# Shaping an antibody against the ICEBs1 excisionase

The target is the ICEBs1 excisionase from Bacillota, or possibly one domain of it. Its binding site spans helices and adjoining loops, mixing hydrophobic side chains with charged ones.

Target sequence: MNAKTDDVFVRSAELQEMLGVKRTKAFLIIKQLNKELADKGYITIRGRVPRKYFYERLGIVGAKA

The binder is an antibody Fv, numbered sequentially along each chain.

Starting design: VH: QVQLVQSGAEVKKPGSSVKVSCKASGGTLSLLNISWVRQAPGQGLEWMGWIFPVLDKINYAQKFQGRVIITADESSNTAYMELNSLKSEDTAVYYCAKMLQEIESKTGKLITAGFDIWGQGTMVTVSS VL: DIVLTQTPLSLPVSLGDQASISCRSSQSLVDSYGNTYLHWYLQKPGQSPKLLIYKASNRFSGVPDRFSGSGSGTDFTLKISRVEAEDLGVYFCSQNLPGSPITFGAGTKLELK

Computed backbone of the complex, before any changes:
Amino acid sequence: MNAKTDDVFVRSAELQEMLGVKRTKAFLIIKQLNKELADKGYITIRGRVPRKYFYERLGIVGAKA
Amino acid sequence: QVQLVQSGAEVKKPGSSVKVSCKASGGTLSLLNISWVRQAPGQGLEWMGWIFPVLDKINYAQKFQGRVIITADESSNTAYMELNSLKSEDTAVYYCAKMLQEIESKTGKLITAGFDIWGQGTMVTVSS
Amino acid sequence: DIVLTQTPLSLPVSLGDQASISCRSSQSLVDSYGNTYLHWYLQKPGQSPKLLIYKASNRFSGVPDRFSGSGSGTDFTLKISRVEAEDLGVYFCSQNLPGSPITFGAGTKLELK
Repeated sequence: MNAKTDDVFVRSAELQEMLGVKRTKAFLIIKQLNKELADKGYITIRGRVPRKYFYERLGIVGAKA
Repeated sequence: QVQLVQSGAEVKKPGSSVKVSCKASGGTLSLLNISWVRQAPGQGLEWMGWIFPVLDKINYAQKFQGRVIITADESSNTAYMELNSLKSEDTAVYYCAKMLQEIESKTGKLITAGFDIWGQGTMVTVSS
Repeated sequence: DIVLTQTPLSLPVSLGDQASISCRSSQSLVDSYGNTYLHWYLQKPGQSPKLLIYKASNRFSGVPDRFSGSGSGTDFTLKISRVEAEDLGVYFCSQNLPGSPITFGAGTKLELK
């Protein structure tokens, strides 16, 4: 329960583990997604991206068993 | 919700090439695993290859190695499949399809499973 | 390549019947974490395939409850509890086991008697 912001945001370390990419690639992904959000008028935080947005852009399907 | 819209039908002569486009909406193409699958008239489905741009990975089915080029253009959110040296047996409907992507609960890692979103298909006819 | 063998190739039914379609894999489709990489699709005439069941038993969003998938390892079954007219078409299984080329079964045509 230590990471309420971790539940809301995805950071480089988690993204590296999820996708199996190294730190530089993980940061570039976060940067690209935050650019998309900024272009839509949202305030963004460097180094992290909203988890809901990340899953949406990854095309995650919500149906799980 | 991801949608995939493909370019229109093509009629080609043997020996020429075709390039089919697949535009994604509702997703970030670079984060999607996109496959190309074809279906000759009255036949089953044949996987040609996939591209996963964020991982810098492309994988071609051995049958098509050397004849197919799969690319992605992040700026237009569009994937492409080019098939060279066309023969009459390449007459088929060509589909792009997104792989279903999940975060596996035990590991927190992305896995892929099946094809959850398909383009509408592009008929390519190769005839003299 | 992993071969998927579907039986039957043609399945004549009456509306309201139960239907059962088999897919047999030439090797196990389960990874070391227990994920099963076997999926089912329906293709209606003139349409793209549509995902029905993924990872052997998970119903994809919007797929009616009458569709169910079961099996593990190498033997898999798709069941339709009460066939409706909209269910007619060709059913395919596919696999995407990591490290192997993606392959499809030859299809099972569900058609009226």

All structures and outcomes here are computed predictions, and none has been checked by experiment. Each mutant is made from, and compared with, the current lead: the best design so far.

## Around target Arg57 and Leu58

Heavy-chain Gly26, in CDR-H1, grazes target Glu56 and Arg57. What happens on changing glycine 26 to tryptophan?

Prediction: The mutant ranks lower than the starting design. Tryptophan only brushes target Arg57, and heavy-chain Leu110 loses contact with target Leu58. The ring seems to add bulk without finding a surface to rest on.

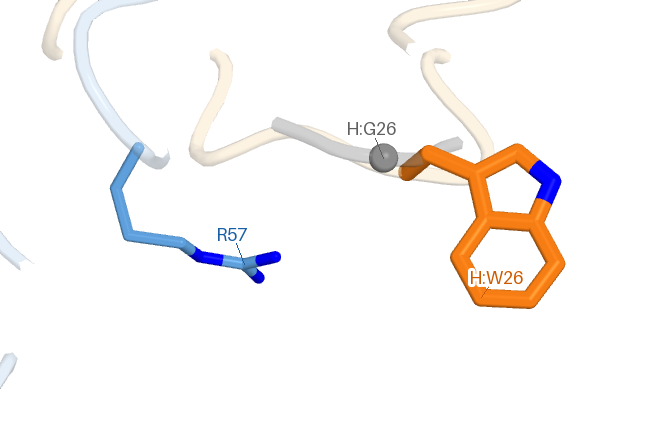
Heavy-chain glycine 26 to tryptophan beside target Arg57, with the old residue gray, the new one orange and target residues blue. In every panel, a dashed line is a polar contact in that particular model; the description keeps to bonds found in a majority of the models.

In CDR-H3, heavy-chain Gln101 hydrogen-bonds to the backbone of target Leu58. Does shortening glutamine 101 to asparagine matter?

Prediction: The two designs score about level, so the start remains the current lead. The shorter amide makes the same bond, which may explain the tie. Heavy-chain Leu31 gains contact with target Phe54, while light-chain Phe60 leaves target Val61.

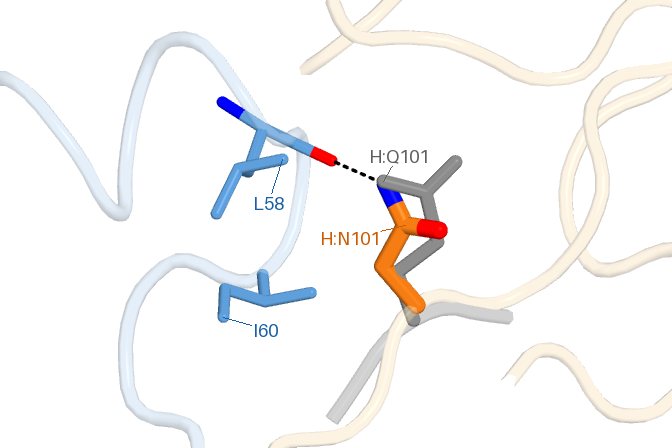
Heavy-chain glutamine 101 to asparagine, with target Leu58 and Ile60.

Heavy-chain Gly27 hydrogen-bonds through its backbone to target Arg57. Heavy-chain Leu110 rests on target Leu19 and Leu58 and shares a backbone hydrogen bond with target Met18. What follows from changing both glycine 27 to arginine and leucine 110 to lysine?

Prediction: This mutant is predicted to bind far worse. It cannot be placed reliably on the target, so there are no contacts to interpret. Positive charge beside an arginine or among leucines could be costly, but neither change can be singled out.

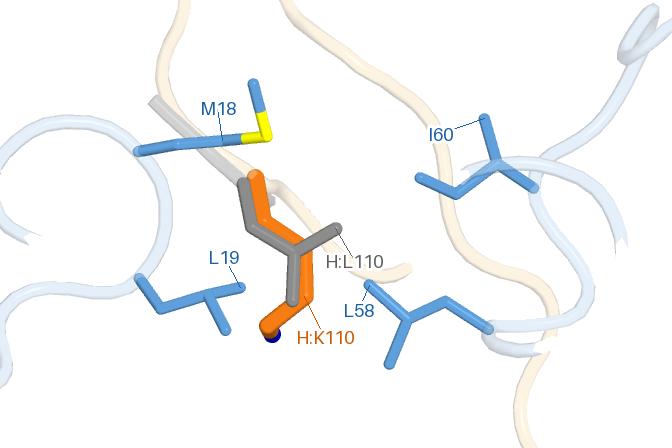
Heavy-chain leucine 110 to lysine, with target Met18, Leu19, Leu58 and Ile60.

## CDR-H3 and the surface around target Met18

What if the only change is heavy-chain leucine 110 to valine, putting a smaller group against target Leu19 and Leu58?

Prediction: The ranking hardly moves, and leucine stays. Valine keeps the backbone bond and lies against target Met18 and Leu19, suggesting that either hydrophobic side chain can serve.

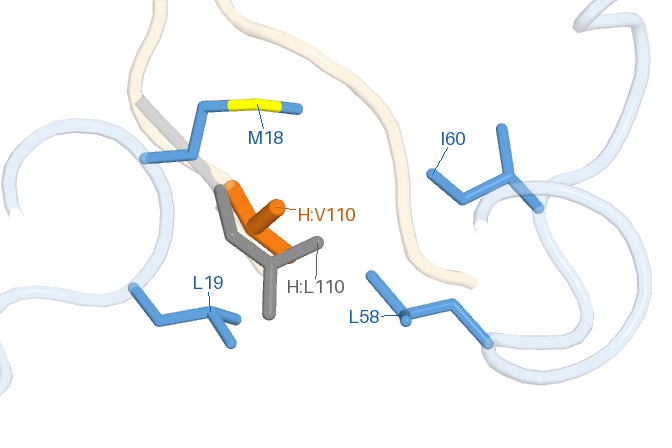
Heavy-chain leucine 110 to valine, with target Met18, Leu19, Leu58 and Ile60.

Heavy-chain Ile103 nestles against target Met18, Tyr55 and Ile60, and its backbone bonds to target Lys64. How does trimming isoleucine 103 to valine fare?

Prediction: It scores about the same and is not carried forward. Valine retains only the contacts with target Met18 and Tyr55, while heavy-chain Leu55 picks up target Leu19. A slightly smaller hydrophobic group appears sufficient.

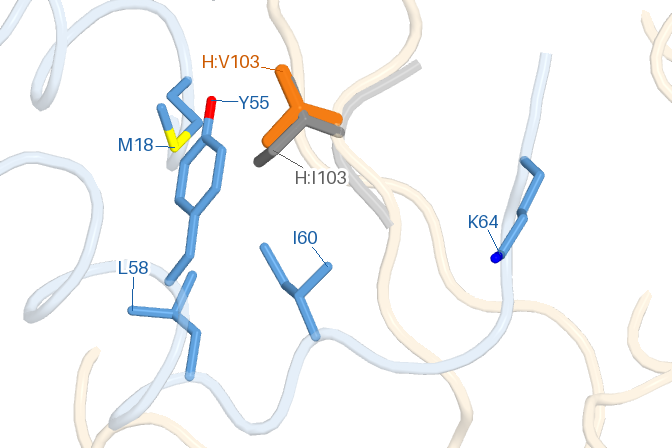
Heavy-chain isoleucine 103 to valine, with target Met18, Tyr55, Ile60 and Lys64.

Heavy-chain Gln101 bonds to the backbone of target Leu58, and heavy-chain Gly108 just skims target Met18. What comes of changing glutamine 101 to lysine together with glycine 108 to asparagine?

Prediction: The pair is predicted to stabilize the complex, and this mutant becomes the current lead. Lys101 keeps the bond to target Leu58, packs against that residue and adds a backbone-to-backbone bond with target Val61. Asn108 hydrogen-bonds to target Glu14.

The binder also shifts. Heavy-chain Leu55 meets target Leu19, while CDR-H1 gives up backbone bonds to target Arg57 and packing against target Leu58. The new CDR-H3 contacts probably outweigh these losses, though the credit belongs to the pair.

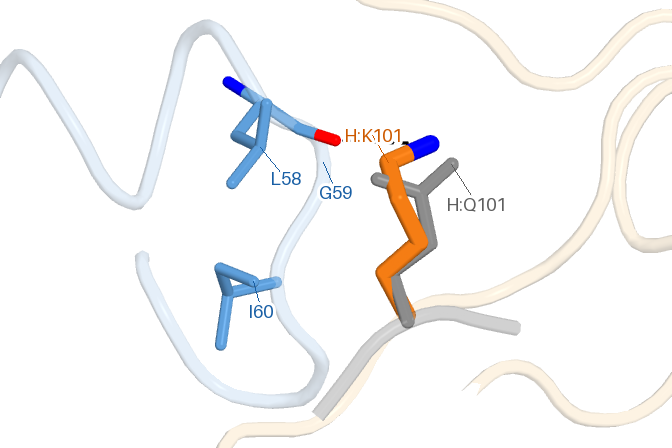
Heavy-chain glutamine 101 to lysine, with target Leu58, Gly59 and Ile60.

## CDR-H2 and the other heavy-chain loops

Heavy-chain Asp56 forms a salt bridge with target Lys25. What is the effect of changing aspartate 56 to glycine?

Prediction: The mutant scores below the current lead. Glycine scarcely reaches target Lys25. New contacts elsewhere, with target Gln32 and Ile60, apparently do not repay the lost charge pairing.

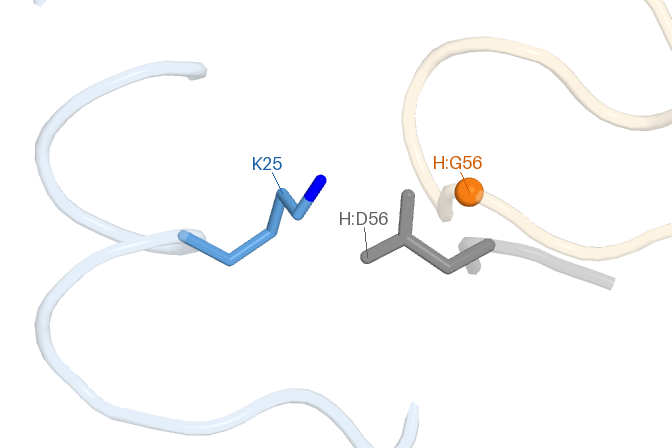
Heavy-chain aspartate 56 to glycine, with target Lys25.

Heavy-chain Gly27 now makes only glancing contact with target Arg57. How does the design respond to changing glycine 27 to tryptophan?

Prediction: It ranks far lower. The ring lies against target Arg57 and Gly59, and other contacts form, although heavy-chain Lys101 loses its packing with target Leu58. These contacts do not explain so large a drop; the loop may need glycine's small size or flexibility.

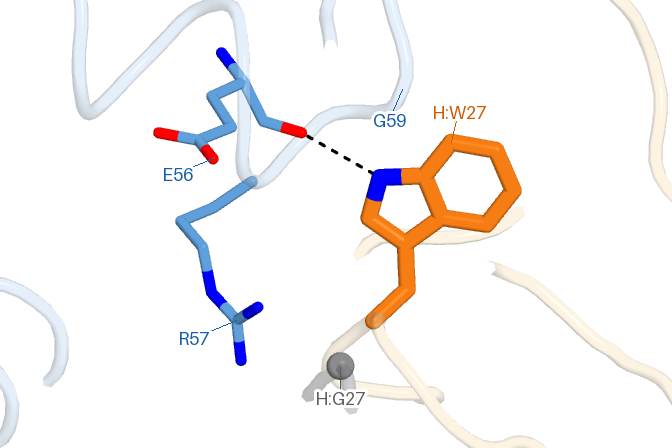
Heavy-chain glycine 27 to tryptophan, with target Glu56, Arg57 and Gly59.

Heavy-chain Pro53 has no consistent partner on the target, while heavy-chain Leu100 leans on target Val61. What about changing proline 53 to phenylalanine and leucine 100 to glutamine?

Prediction: Together they are predicted to destabilize the complex greatly. Phe53 grazes target Lys25, and Gln100 still meets target Val61. An altered CDR-H2 shape or a polar group against valine could be responsible, but the contacts do not settle it.

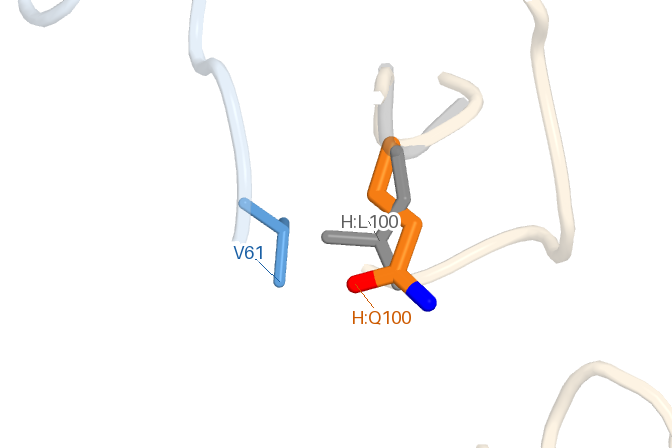
Heavy-chain leucine 100 to glutamine, with target Val61.

Heavy-chain Leu55 sits against target Leu19. Where does changing leucine 55 to lysine leave the design?

Prediction: It scores below the current lead. Lysine bonds to the backbone of target Leu19 and touches target Val21, while heavy-chain Lys101 stops packing against target Leu58. A long, charged side chain may suit this hydrophobic spot poorly.

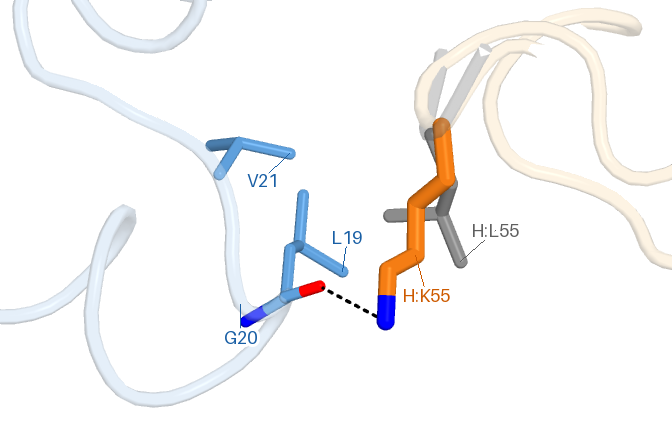
Heavy-chain leucine 55 to lysine, with target Leu19, Gly20 and Val21.

At the same contact with target Leu19, what does changing heavy-chain leucine 55 to threonine do?

Prediction: This mutant is predicted to bind better and becomes the current lead. Threonine touches both target Leu19 and Val21, and heavy-chain Lys57 gains a bond to the backbone of target Leu19. A compact side chain may let the loop settle closer than leucine or lysine allows.

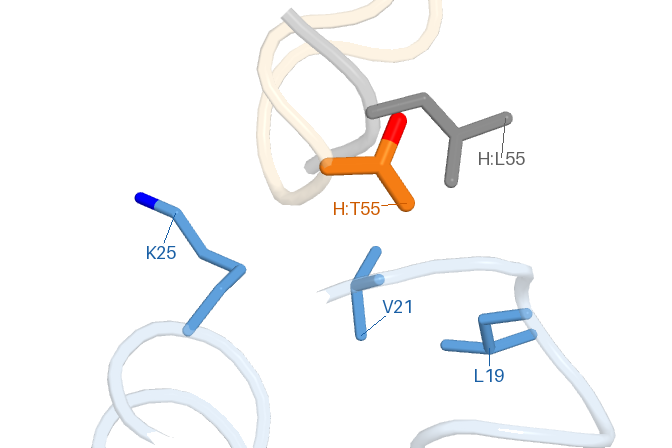
Heavy-chain leucine 55 to threonine, with target Leu19, Val21 and Lys25.

Heavy-chain Lys57 now hydrogen-bonds to the backbone of target Leu19 and Gly20. Does changing lysine 57 to serine make a difference?

Prediction: The serine mutant ranks lower. Ser57 has no lasting contact with the target, probably because it is too short to reach those backbone oxygens.

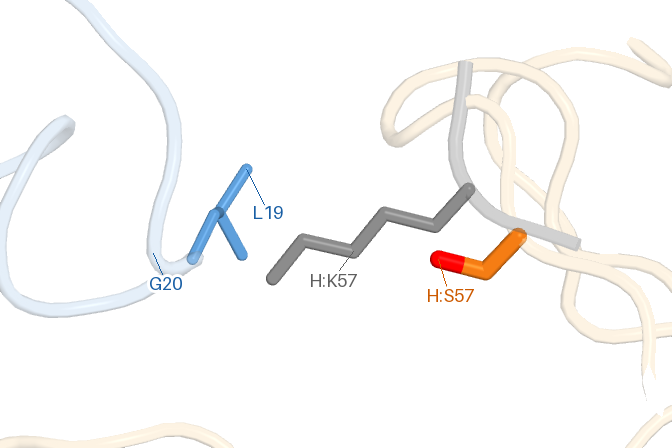
Heavy-chain lysine 57 to serine, with target Leu19 and Gly20.

## CDR-H3 and CDR-H1 across the site

Heavy-chain Lys101 engages target Leu58 and Val61, while heavy-chain Asn108 bonds to target Glu14 and touches target Thr5. What results from changing lysine 101 to asparagine and asparagine 108 to glycine?

Prediction: The mutant scores far below the current lead. Asn101 keeps only the bond to target Leu58, and Gly108 merely brushes target Met18. The binder shifts, gaining CDR-H1 contacts but losing those of CDR-H2 with target Leu19 and Val21. The two replaced residues may together help orient the whole binder.

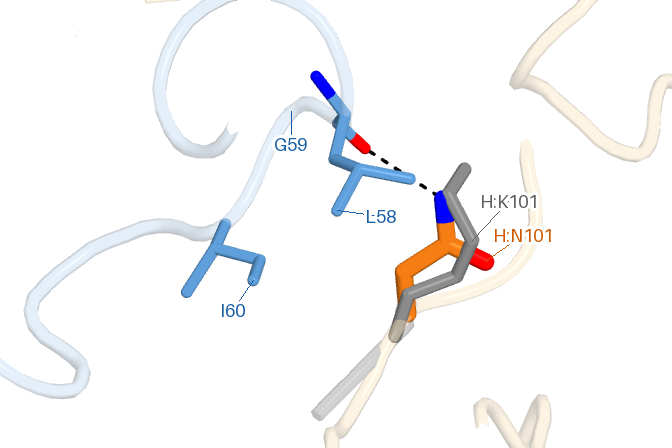
Heavy-chain lysine 101 to asparagine, with target Leu58, Gly59 and Ile60.

Heavy-chain Leu31 rests on target Arg57, and heavy-chain Phe52 lightly touches target Leu58. How does changing leucine 31 to phenylalanine and phenylalanine 52 to tyrosine turn out?

Prediction: The mutant is predicted to bind worse. Phe31 spreads over target Gln32, Leu33, Arg57 and Leu58, while Tyr52 remains marginal. The wider contact does not account for the decline, and either change could be the cause.

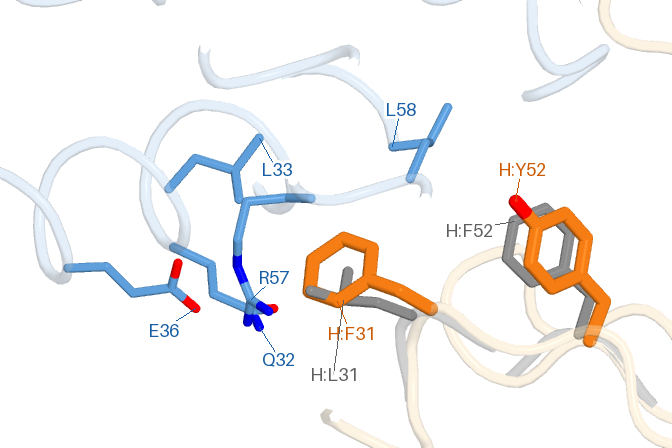
Heavy-chain leucine 31 to phenylalanine and phenylalanine 52 to tyrosine, with target Gln32, Leu33, Glu36, Arg57 and Leu58.

Heavy-chain Glu102 lies against target Val61. What happens on changing glutamate 102 to valine?

Prediction: The change is predicted to destabilize the complex severely. Val102 finds no stable contact, and the binder moves. Some new packing appears, but heavy-chain Thr55 leaves target Leu19 and Val21, and the salt bridge to target Lys25 breaks. Valine's branching near the backbone may disturb the shape of CDR-H3.

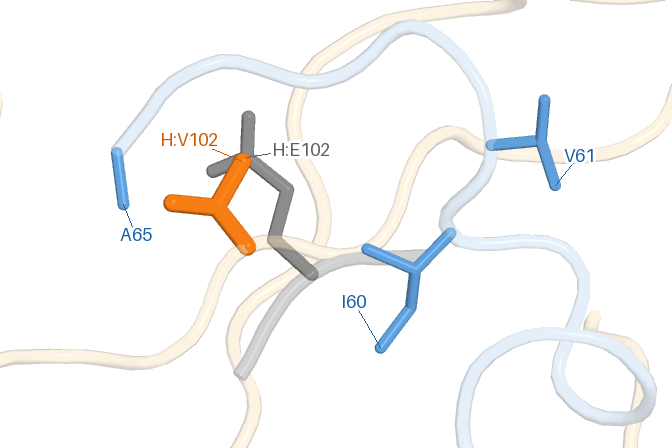
Heavy-chain glutamate 102 to valine, with target Ile60, Val61 and Ala65.

Heavy-chain Lys101 packs against target Leu58 and bonds to the target backbone at Leu58 and Val61. What does changing lysine 101 to arginine bring?

Prediction: Arginine ranks far lower. Both hydrogen bonds survive, but the packing moves to target Ile60. CDR-H1 gains contacts while CDR-H2 loses those with target Leu19 and Val21. Positive charge alone seems insufficient, and lysine's slimmer tip may matter.

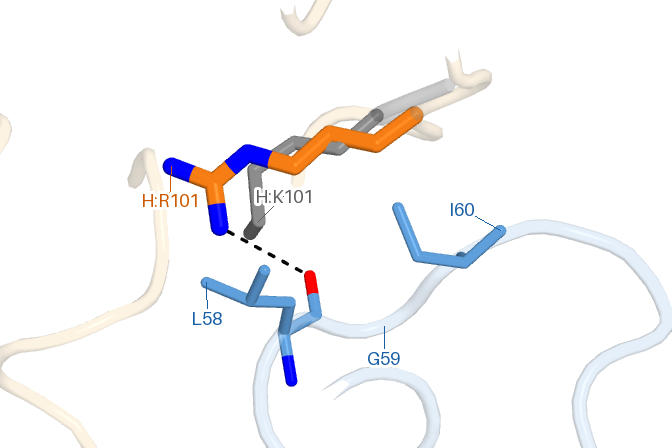
Heavy-chain lysine 101 to arginine, with target Leu58, Gly59 and Ile60.

Heavy-chain Leu31 still rests on target Arg57. How does changing leucine 31 to tyrosine fare?

Prediction: The mutant scores above the current lead and replaces it. Tyrosine covers target Gln32, Leu33, Glu36, Arg57 and Leu58, hydrogen-bonding to Gln32 and Glu36. A ring with a polar tip plausibly suits this mixed surface. The earlier phenylalanine came with a second change, so the hydroxyl's contribution is not isolated.

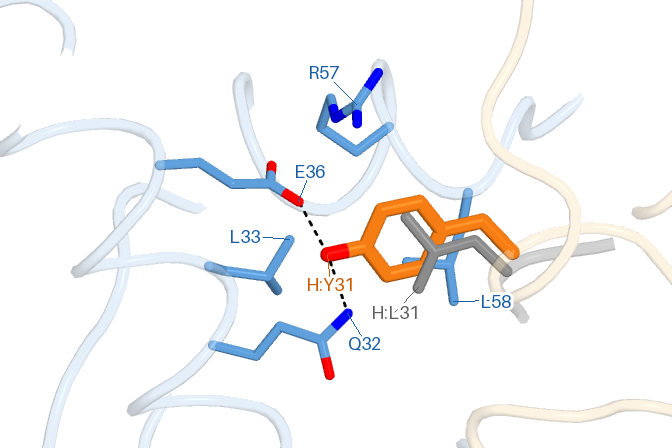
Heavy-chain leucine 31 to tyrosine, with target Gln32, Leu33, Glu36, Arg57 and Leu58.

Heavy-chain Asn108 bonds to target Glu14 and now touches target Met18. What follows from changing asparagine 108 to glutamate?

Prediction: This mutant is predicted to bind worse. Glutamate contacts target Lys4 but sits near target Glu14, and heavy-chain Lys109 loses contact with target Glu17. Repulsion between the neighboring negative charges is a likely cause.

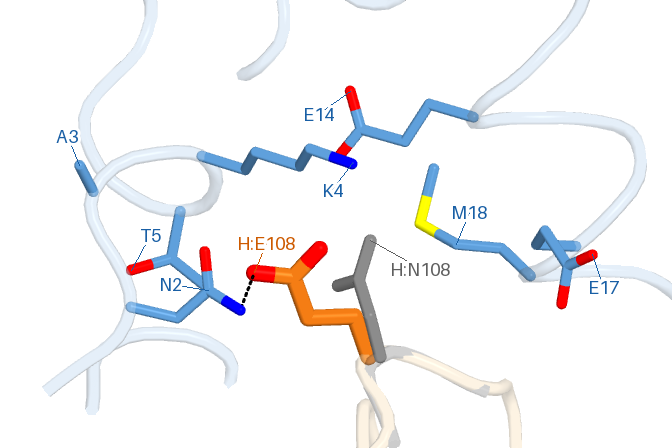
Heavy-chain asparagine 108 to glutamate, with target Lys4, Glu14, Glu17 and Met18.

## The whole interface

The best design carries four heavy-chain changes: leucine 31 to tyrosine, leucine 55 to threonine, glutamine 101 to lysine and glycine 108 to asparagine. It ranks far higher than the start, and its interface is predicted with confidence.

Final design: VH: QVQLVQSGAEVKKPGSSVKVSCKASGGTLSYLNISWVRQAPGQGLEWMGWIFPVTDKINYAQKFQGRVIITADESSNTAYMELNSLKSEDTAVYYCAKMLKEIESKTNKLITAGFDIWGQGTMVTVSS VL: DIVLTQTPLSLPVSLGDQASISCRSSQSLVDSYGNTYLHWYLQKPGQSPKLLIYKASNRFSGVPDRFSGSGSGTDFTLKISRVEAEDLGVYFCSQNLPGSPITFGAGTKLELK

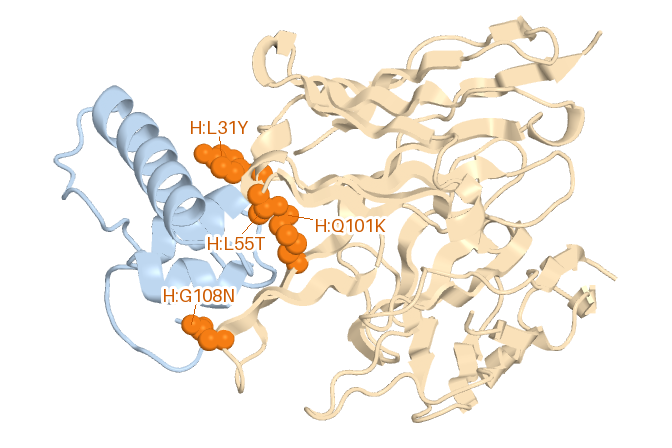
The final complex, with the target pale blue, the binder pale orange and side chains that differ from the start as orange spheres.

The predictions favor an interface carried by all three heavy-chain loops. In CDR-H1, they favor tyrosine at 31, offering a ring to target Leu33 and Leu58 and hydrogen bonds to target Gln32 and Glu36. In CDR-H2, they favor compact Thr55 against target Leu19 and Val21, acidic Asp56 opposite target Lys25, and long Lys57 reaching the target backbone.

In CDR-H3, the preferred combination is Lys101 at target Leu58 and Val61 with neutral, polar Asn108 at target Glu14, keeping Glu102 in place. Hydrophobic side chains at heavy-chain 103 and 110 cover the surface around target Met18, and valine is tolerated at either.

The predictions disfavor tryptophan at heavy-chain 26 or 27, lysine at 55, very short side chains at 56 or 57, arginine at 101, valine at 102 and negative charge at 108. They also disfavor the heavy-chain pairs Arg27 with Lys110, Phe53 with Gln100, and Phe31 with Tyr52. Overall, they favor adding contacts in one loop only while the others stay well seated.